Engineer: The target is a bleomycin resistance protein from Alphaproteobacteria: MLNSVCPILPSRDFDATSAFYDLLSFREVARFDAEGYLILVRDNVEIHFFNHPQHDSEASEHGAFVRVEDAMDLSESFGPLNLRTEGIPRFAKAENKPWGVCELEIVDPDGNLLRMGHIVDEE

The starting binder is this nanobody: EVQLVESGGGLVQPGGSLTLSCAASGFTDIILMMAWYRQAPGKKRELVAFILIGGTIYYMDSVKGRFTISRDNAKNSVYLQMNSLRAEDTAVYYCAAKGRDDDEPSWGQGTLVTVSS

In silico complex, binder last:
Amino acid sequence: MLNSVCPILPSRDFDATSAFYDLLSFREVARFDAEGYLILVRDNVEIHFFNHPQHDSEASEHGAFVRVEDAMDLSESFGPLNLRTEGIPRFAKAENKPWGVCELEIVDPDGNLLRMGHIVDEE
Amino acid sequence: EVQLVESGGGLVQPGGSLTLSCAASGFTDIILMMAWYRQAPGKKRELVAFILIGGTIYYMDSVKGRFTISRDNAKNSVYLQMNSLRAEDTAVYYCAAKGRDDDEPSWGQGTLVTVSS
Repeated sequence: MLNSVCPILPSRDFDATSAFYDLLSFREVARFDAEGYLILVRDNVEIHFFNHPQHDSEASEHGAFVRVEDAMDLSESFGPLNLRTEGIPRFAKAENKPWGVCELEIVDPDGNLLRMGHIVDEE
Repeated sequence: EVQLVESGGGLVQPGGSLTLSCAASGFTDIILMMAWYRQAPGKKRELVAFILIGGTIYYMDSVKGRFTISRDNAKNSVYLQMNSLRAEDTAVYYCAAKGRDDDEPSWGQGTLVTVSS
């Protein structure tokens, strides 16, 4: 039986990563300087990071899908943060996608794409 | 007010076992991380193990296979089962916990574990 999965994403600077995700209500719970590893948590979601100072944020293909209860509500909670809507980092508001998911998008300072969504039941 | 209360420390012979317990109270929100640290005389406090709300567990290398951390989310409690104890495990063991809105962990007062013939 598998239980869960935690993405492991590149970070050029753990202080910058922790500060960015703190805006999104993630909290730093562990940092291992010798191993170059960082763990951030929000609710039941863990995101892990490995240190990669030479990471190219413009060419990054790293990402994860985060299943949430209500992407529209989450998207609205990010509105007051005044995040950029283009470039890196950025935020795209939640919208219903043609494949049946309502999702918002976050691109963090290292170019990691987080899609946060829930499945839209047909009605 | 947040309080962490450790118990279960004591004197034990090498090869023996102890179970440490820590009860957290006063958190108004979810506890994201619970951990055990230890500090031997004249040494820096070091992380022994942590357990995250999602179930991720970490152990320092010297205790892997001998110590087991667990938590009871309903009771906001964390436990450390310590087996095959060695003299170098002698330390004051501190419980730590970090809530969702906390910038820094809250700490208990510590419980002494002495491993001696």

Analyst: Structures and outcomes here come from a model's assessment of predicted interfaces, not from measurement.

Engineer: What do the binder mutations I53S and R100E do in the first round?

Analyst: Predicted affinity increases greatly, making this the running best. In CDR2, Ile53 only grazes the target, whereas Ser53 hydrogen-bonds to the backbone of target Asp43. In CDR3, Glu100 keeps Arg100's backbone hydrogen bond to target Arg27 but replaces its salt bridge to Asp43 with a like-charge pairing. Binder Ile30 also packs against Asp43, and the Gly54 and Gly55 backbones bond to target Glu46. Better seating of CDR2 may outweigh the repulsion, though neither mutation is isolated.

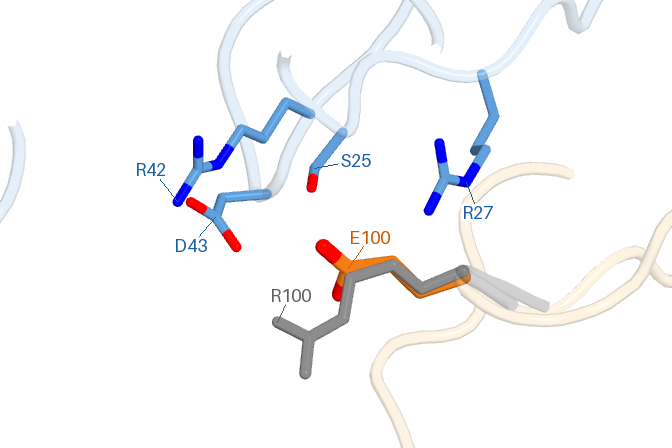
R100E near target Arg27 and Asp43, with the old side chain gray, the new one orange and target residues blue. The close-ups each come from a single predicted structure, whose polar contacts are dashed; some don't hold up in repeat predictions, and the text doesn't count them.

Engineer: From there, what about S53I with Y58F?

Analyst: That pair comes out far behind in the prediction, with no reliable placement. It removes the serine that bonds to target Asp43 and the hydroxyl of the ring lying against target Phe32. Either loss could matter.

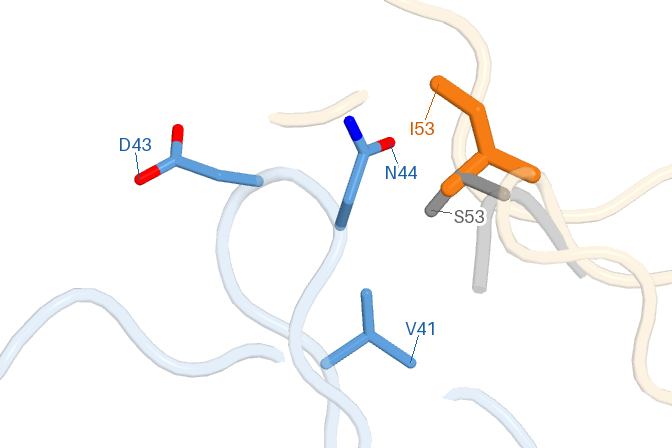
S53I beside target Val41, Asp43 and Asn44.

Engineer: And G55R with E100D?

Analyst: The variant is predicted to bind far worse, and its pose is uncertain. Gly55 bonds to target Glu46 through its backbone, perhaps in a conformation arginine adopts poorly. Asp100 also shortens the acidic side chain near target Asp43.

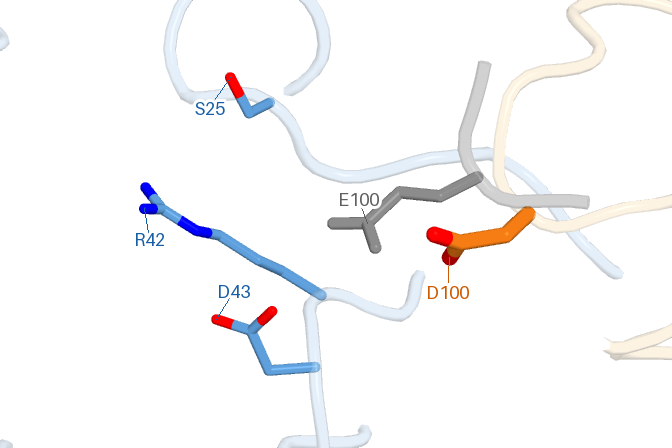
E100D near target Ser25, Arg42 and Asp43.

Engineer: What if G55K accompanies E100D instead?

Analyst: Predicted affinity again decreases sharply, without a dependable pose. A positive charge might seem suited to target Glu46, yet neither combination helps. Both include E100D, so losing the glycine cannot take sole blame.

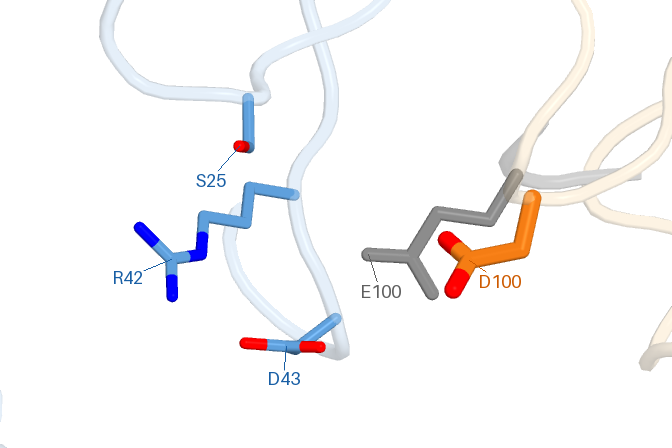
E100D, here paired with G55K, near target Ser25, Arg42 and Asp43.

Engineer: How do Y58G and D103S fare?

Analyst: They come out ahead in the prediction and join the running best. Asp103 has no stable partner, while Ser103 hydrogen-bonds to target Asp22, which an aspartate would tend to repel. Gly58 gives up most of the tyrosine's contact with target Phe32, and the binder shifts. Its framework Leu47 now meets target Ala30 and Phe32, and its Phe50 reaches target Ile39. In exchange, binder Ile30 leaves target Asp43, and binder Leu52 leaves target Ile39 and Glu46. The gain may reflect the new bond, the repacking or both.

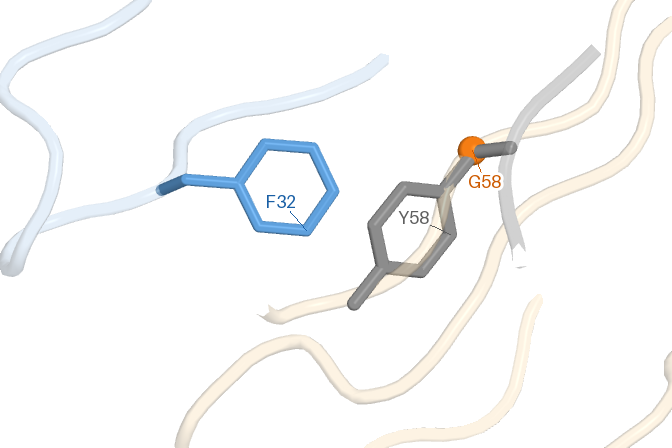
Y58G beside target Phe32.

Engineer: What follows from F50I and D101A?

Analyst: The result is far inferior by the score. Ile50 retains target Ala30 and Phe32 but loses Ile39, plausibly because it lacks the ring's reach. Ala101 loses a faint contact with target Arg27. Binder Leu52 regains target Glu46, but the bond from Ser103 to target Asp22 disappears.

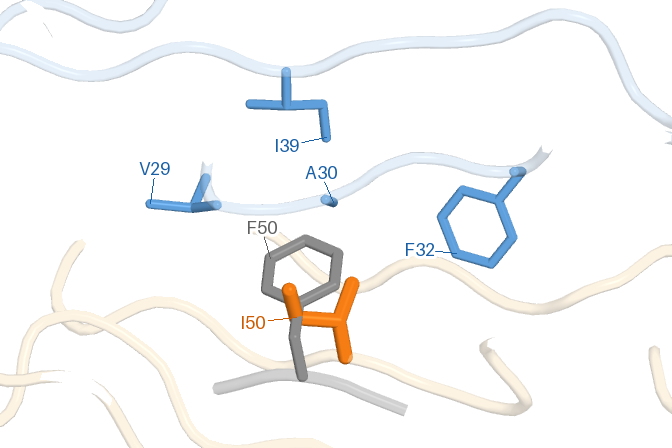
F50I among target Val29, Ala30, Phe32 and Ile39.

Engineer: What about T56A and D102P?

Analyst: They are predicted to diminish binding greatly, leaving no trustworthy pose. Alanine lacks the hydroxyl that lets threonine donate a hydrogen bond to an acid like target Glu46. Asp102 only brushes target Arg27, but proline could distort CDR3.

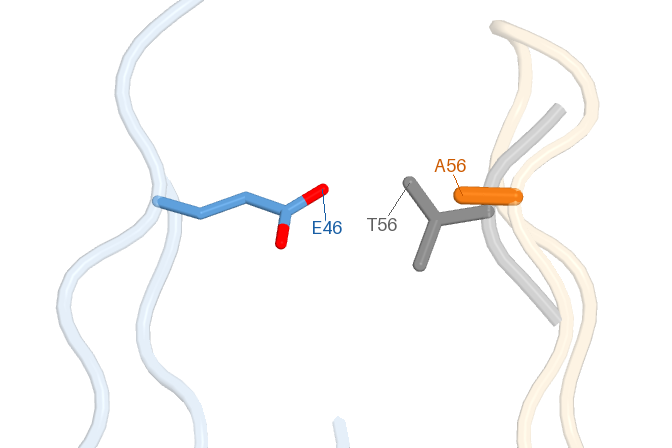
T56A beside target Glu46, with the variant laid onto the earlier design's pose.

Engineer: And D101M with D102Y?

Analyst: This variant falls far behind in the prediction and cannot be placed reliably. Both aspartates merely skim target Arg27, so their contacts do not explain the drop.

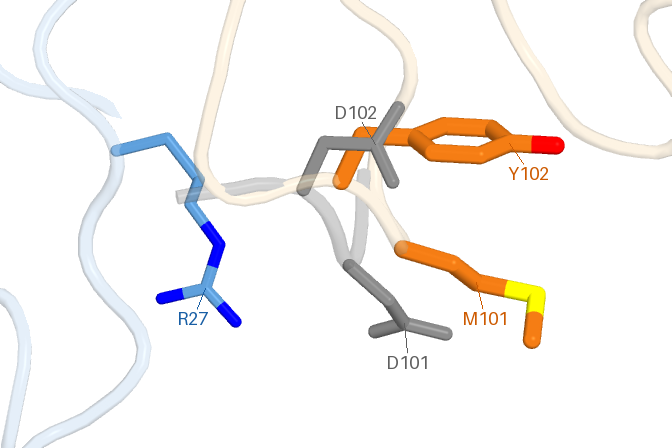
D101M and D102Y near target Arg27.

Engineer: How does a round with T56S and S103Y go?

Analyst: Predicted affinity decreases. Ser56 keeps the hydrogen bond to target Glu46 without threonine's packing. Tyr103 rests against target Asp22 instead of bonding to it, and binder Glu100 loses its backbone bond to target Arg27. The bulky ring may displace CDR3.

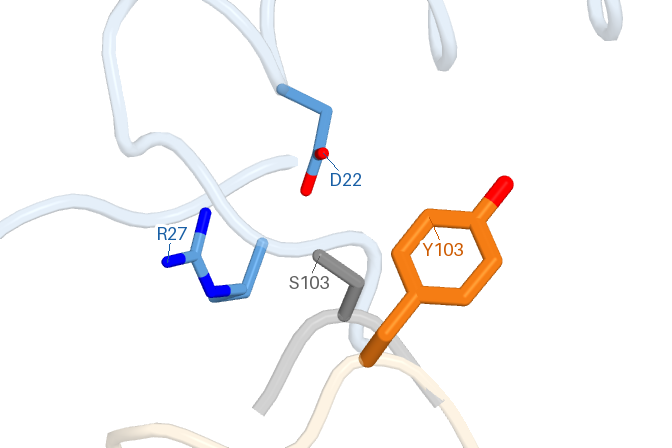
S103Y beside target Asp22 and Arg27.

Engineer: What happens with L52E and D102Y?

Analyst: The design is predicted to bind much worse, with no convincing pose. Leu52 lies against target Val29, and glutamate would put a charge on that nonpolar surface, near target Glu46. D102Y also appears in an earlier losing pair, so it may contribute.

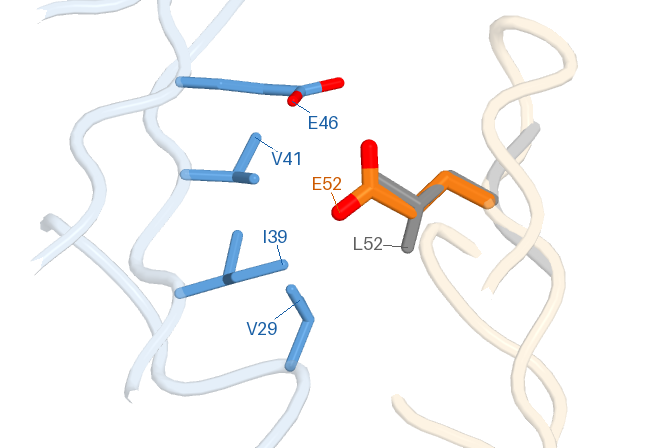
L52E laid onto the earlier pose, near target Val29, Ile39, Val41 and Glu46.

Engineer: And E100S with D102E?

Analyst: By the score, that is far inferior. Ser100 loses the backbone bond to target Arg27, while position 102 stays at Arg27's fringe. Serine has the same backbone atoms, so these side chains may act through loop shape.

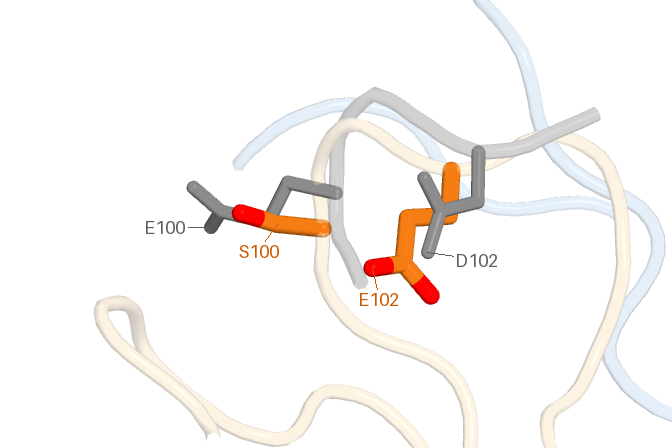
E100S and D102E, with no target residue close enough to be drawn.

Engineer: What do L32G and L52E give?

Analyst: A large decrease in predicted affinity, and an unresolved pose. Leu32 in CDR1 covers target Arg27 and Val29, and Leu52 also touches Val29. Removing one side chain and charging the other probably dismantles that nonpolar cluster.

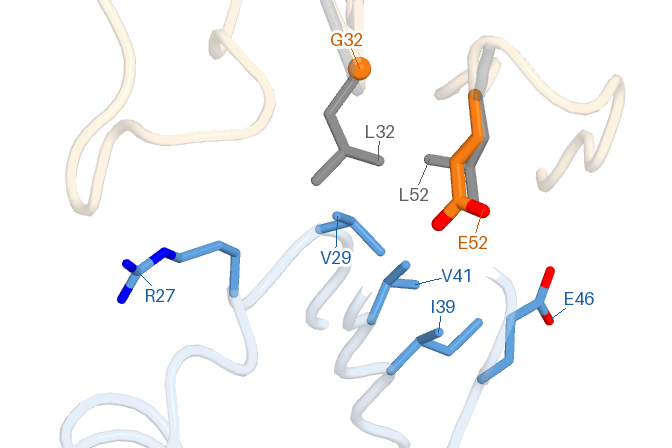
L32G and L52E laid onto the earlier pose, around target Arg27, Val29 and Glu46.

Engineer: How about L52G with G58K?

Analyst: It comes out far behind in the prediction. Gly52 loses target Val29, although binder Phe50 picks it up, and Lys58 reaches target Phe32 and Tyr37. Meanwhile binder Met60 leaves Phe32, and CDR3 loses its bonds to target Arg27 and Asp22. The added packing apparently cannot compensate.

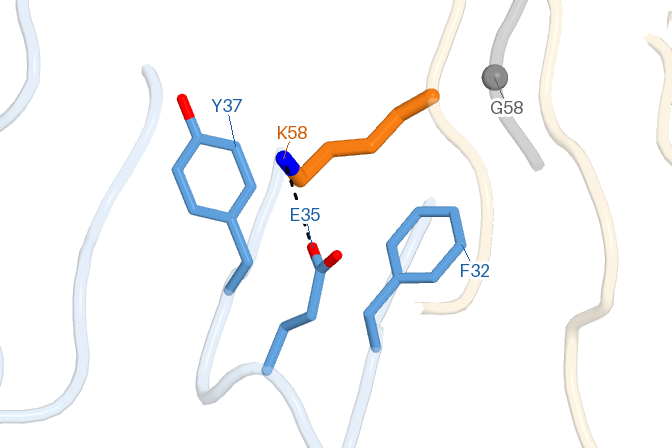
G58K near target Phe32, Glu35 and Tyr37.

Engineer: What is the effect of M33W and F50Y?

Analyst: Together they are predicted to diminish binding severely, and no clear pose emerges. Met33 sits against target Val29, and Phe50 against target Ala30, Phe32 and Ile39. Tryptophan may be too bulky, or tyrosine's hydroxyl may be poorly accommodated on this nonpolar patch.

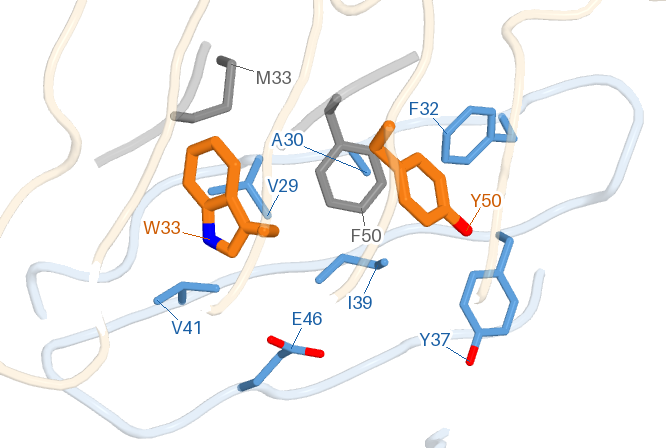
M33W and F50Y around target Val29, Ala30, Phe32 and Ile39.

Engineer: And T56Y with G58W?

Analyst: Predicted affinity drops steeply, with the binder's placement in doubt. Large rings replace a compact partner for target Glu46 and a glycine beside target Phe32, so crowding is a plausible cause.

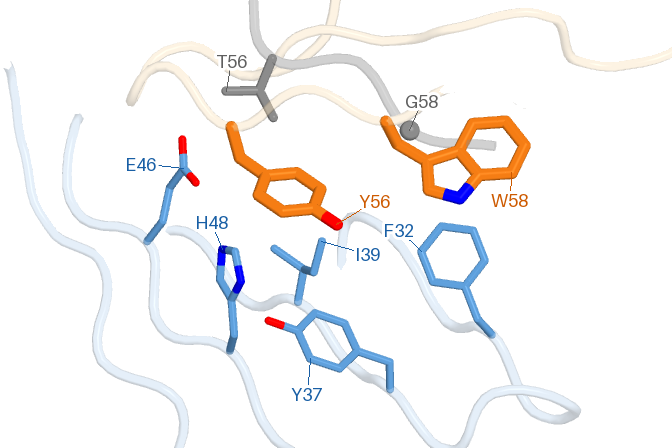
T56Y and G58W near target Phe32, Tyr37 and Glu46.

Engineer: What about M33Y and S103E?

Analyst: That variant is far inferior by the score and lacks a credible pose. A rigid ring replaces flexible methionine against target Val29, and an acid replaces the serine bonded to target Asp22. Crowding, repulsion or both could be responsible.

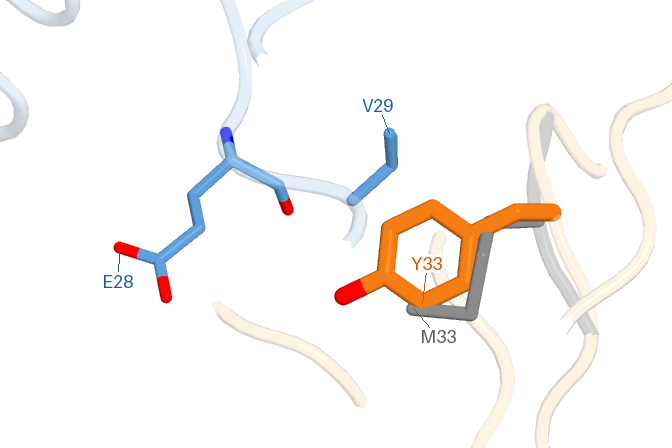
M33Y laid onto the earlier pose, beside target Glu28 and Val29.

Engineer: How do D101G and D102E compare?

Analyst: They land far behind in the prediction. Gly101 loses a marginal contact with target Arg27, while Glu102 keeps one. Binder Glu100 loses its backbone bond to Arg27 and approaches the like charge of target Asp43. This suggests its neighbors help position it.

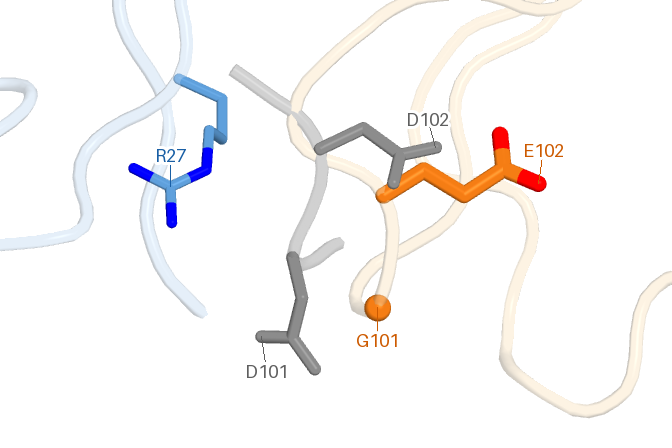
D101G and D102E near target Arg27.

Engineer: And G58L with S103D?

Analyst: The binder is predicted to bind far worse, with no settled pose. Leucine restores bulk beside target Phe32, and aspartate puts an acid back near target Asp22. This roughly reverses the earlier gain at these positions, again without separating them.

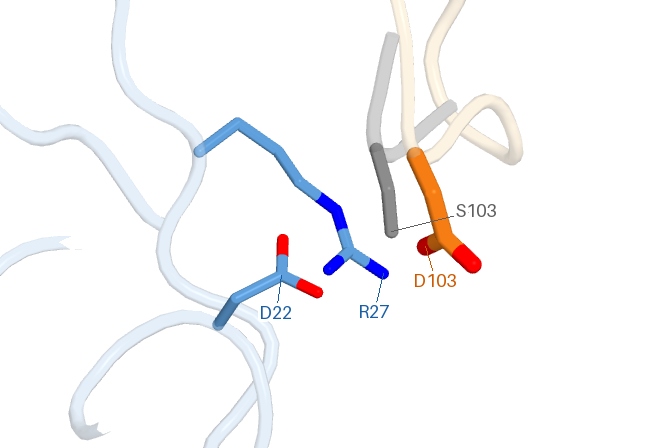
S103D laid onto the earlier pose, near target Asp22 and Arg27.

Engineer: What do T56S and P105N do?

Analyst: They are predicted to boost binding and enter the running best. Ser56 sheds threonine's packing but still bonds to target Glu46. Neither proline nor asparagine at 105 holds a steady target contact. Binder Lys98 trades its bond to the backbone of target Glu28 for packing against target Arg27. These contacts do not clearly explain the gain, but serine's acceptance here points to S103Y as the likelier liability in the earlier T56S pair.

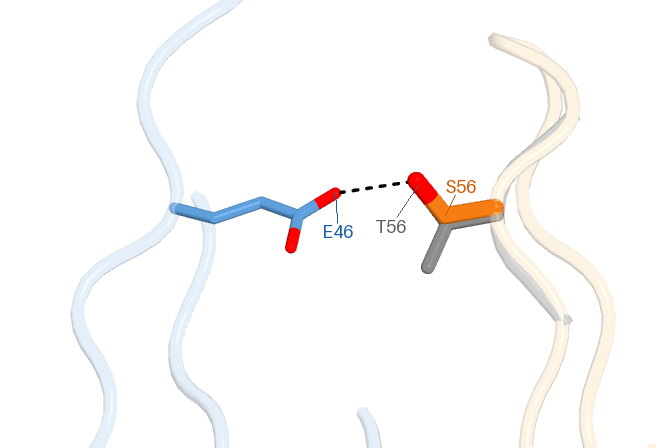
T56S beside target Glu46.

Engineer: Which design is best overall?

Analyst: The one carrying I53S, T56S, Y58G, R100E, D103S and P105N. It has a confidently modelled interface and is predicted to bind far better than the start: EVQLVESGGGLVQPGGSLTLSCAASGFTDIILMMAWYRQAPGKKRELVAFILSGGSIGYMDSVKGRFTISRDNAKNSVYLQMNSLRAEDTAVYYCAAKGEDDSENSWGQGTLVTVSS

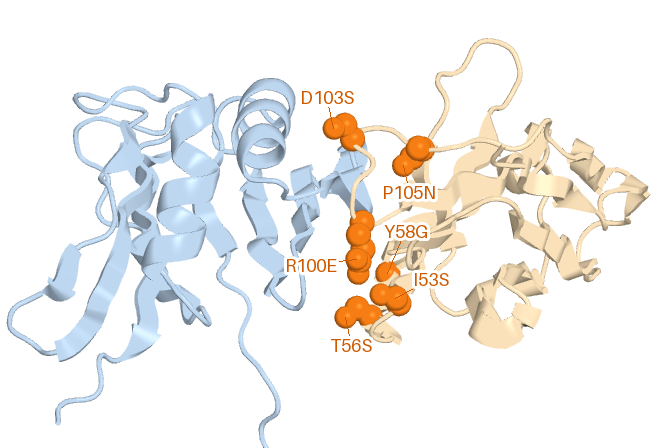
The final complex, with the target pale blue, the binder pale orange and side chains that differ from the start as orange spheres.

Engineer: What does this target want from a binder?

Analyst: The predictions favor nonpolar cover over its strands. Binder Leu32, Met33 and Leu52 surround target Val29, while binder Leu47, Phe50 and Met60 share the patch formed by target Ala30, Phe32 and Ile39.

Around that core, they favor small hydroxyl side chains facing acids: Ser56 for target Glu46 and Ser103 for target Asp22. Binder Lys98 and the Glu100 backbone hold target Arg27, and the backbone of binder Asp61 bonds to target Glu35 despite their like charges. They also favor keeping the binder's Ser53, Gly55, Gly58, Asp101 and Asp102, possibly for fit and loop shape.

Because mutations come in pairs, the cautions for individual binder positions are inferences. The predictions disfavor shrinking or charging the nonpolar core, large rings at 33, 56 or 103, renewed bulk at 58, and an acid facing target Asp22.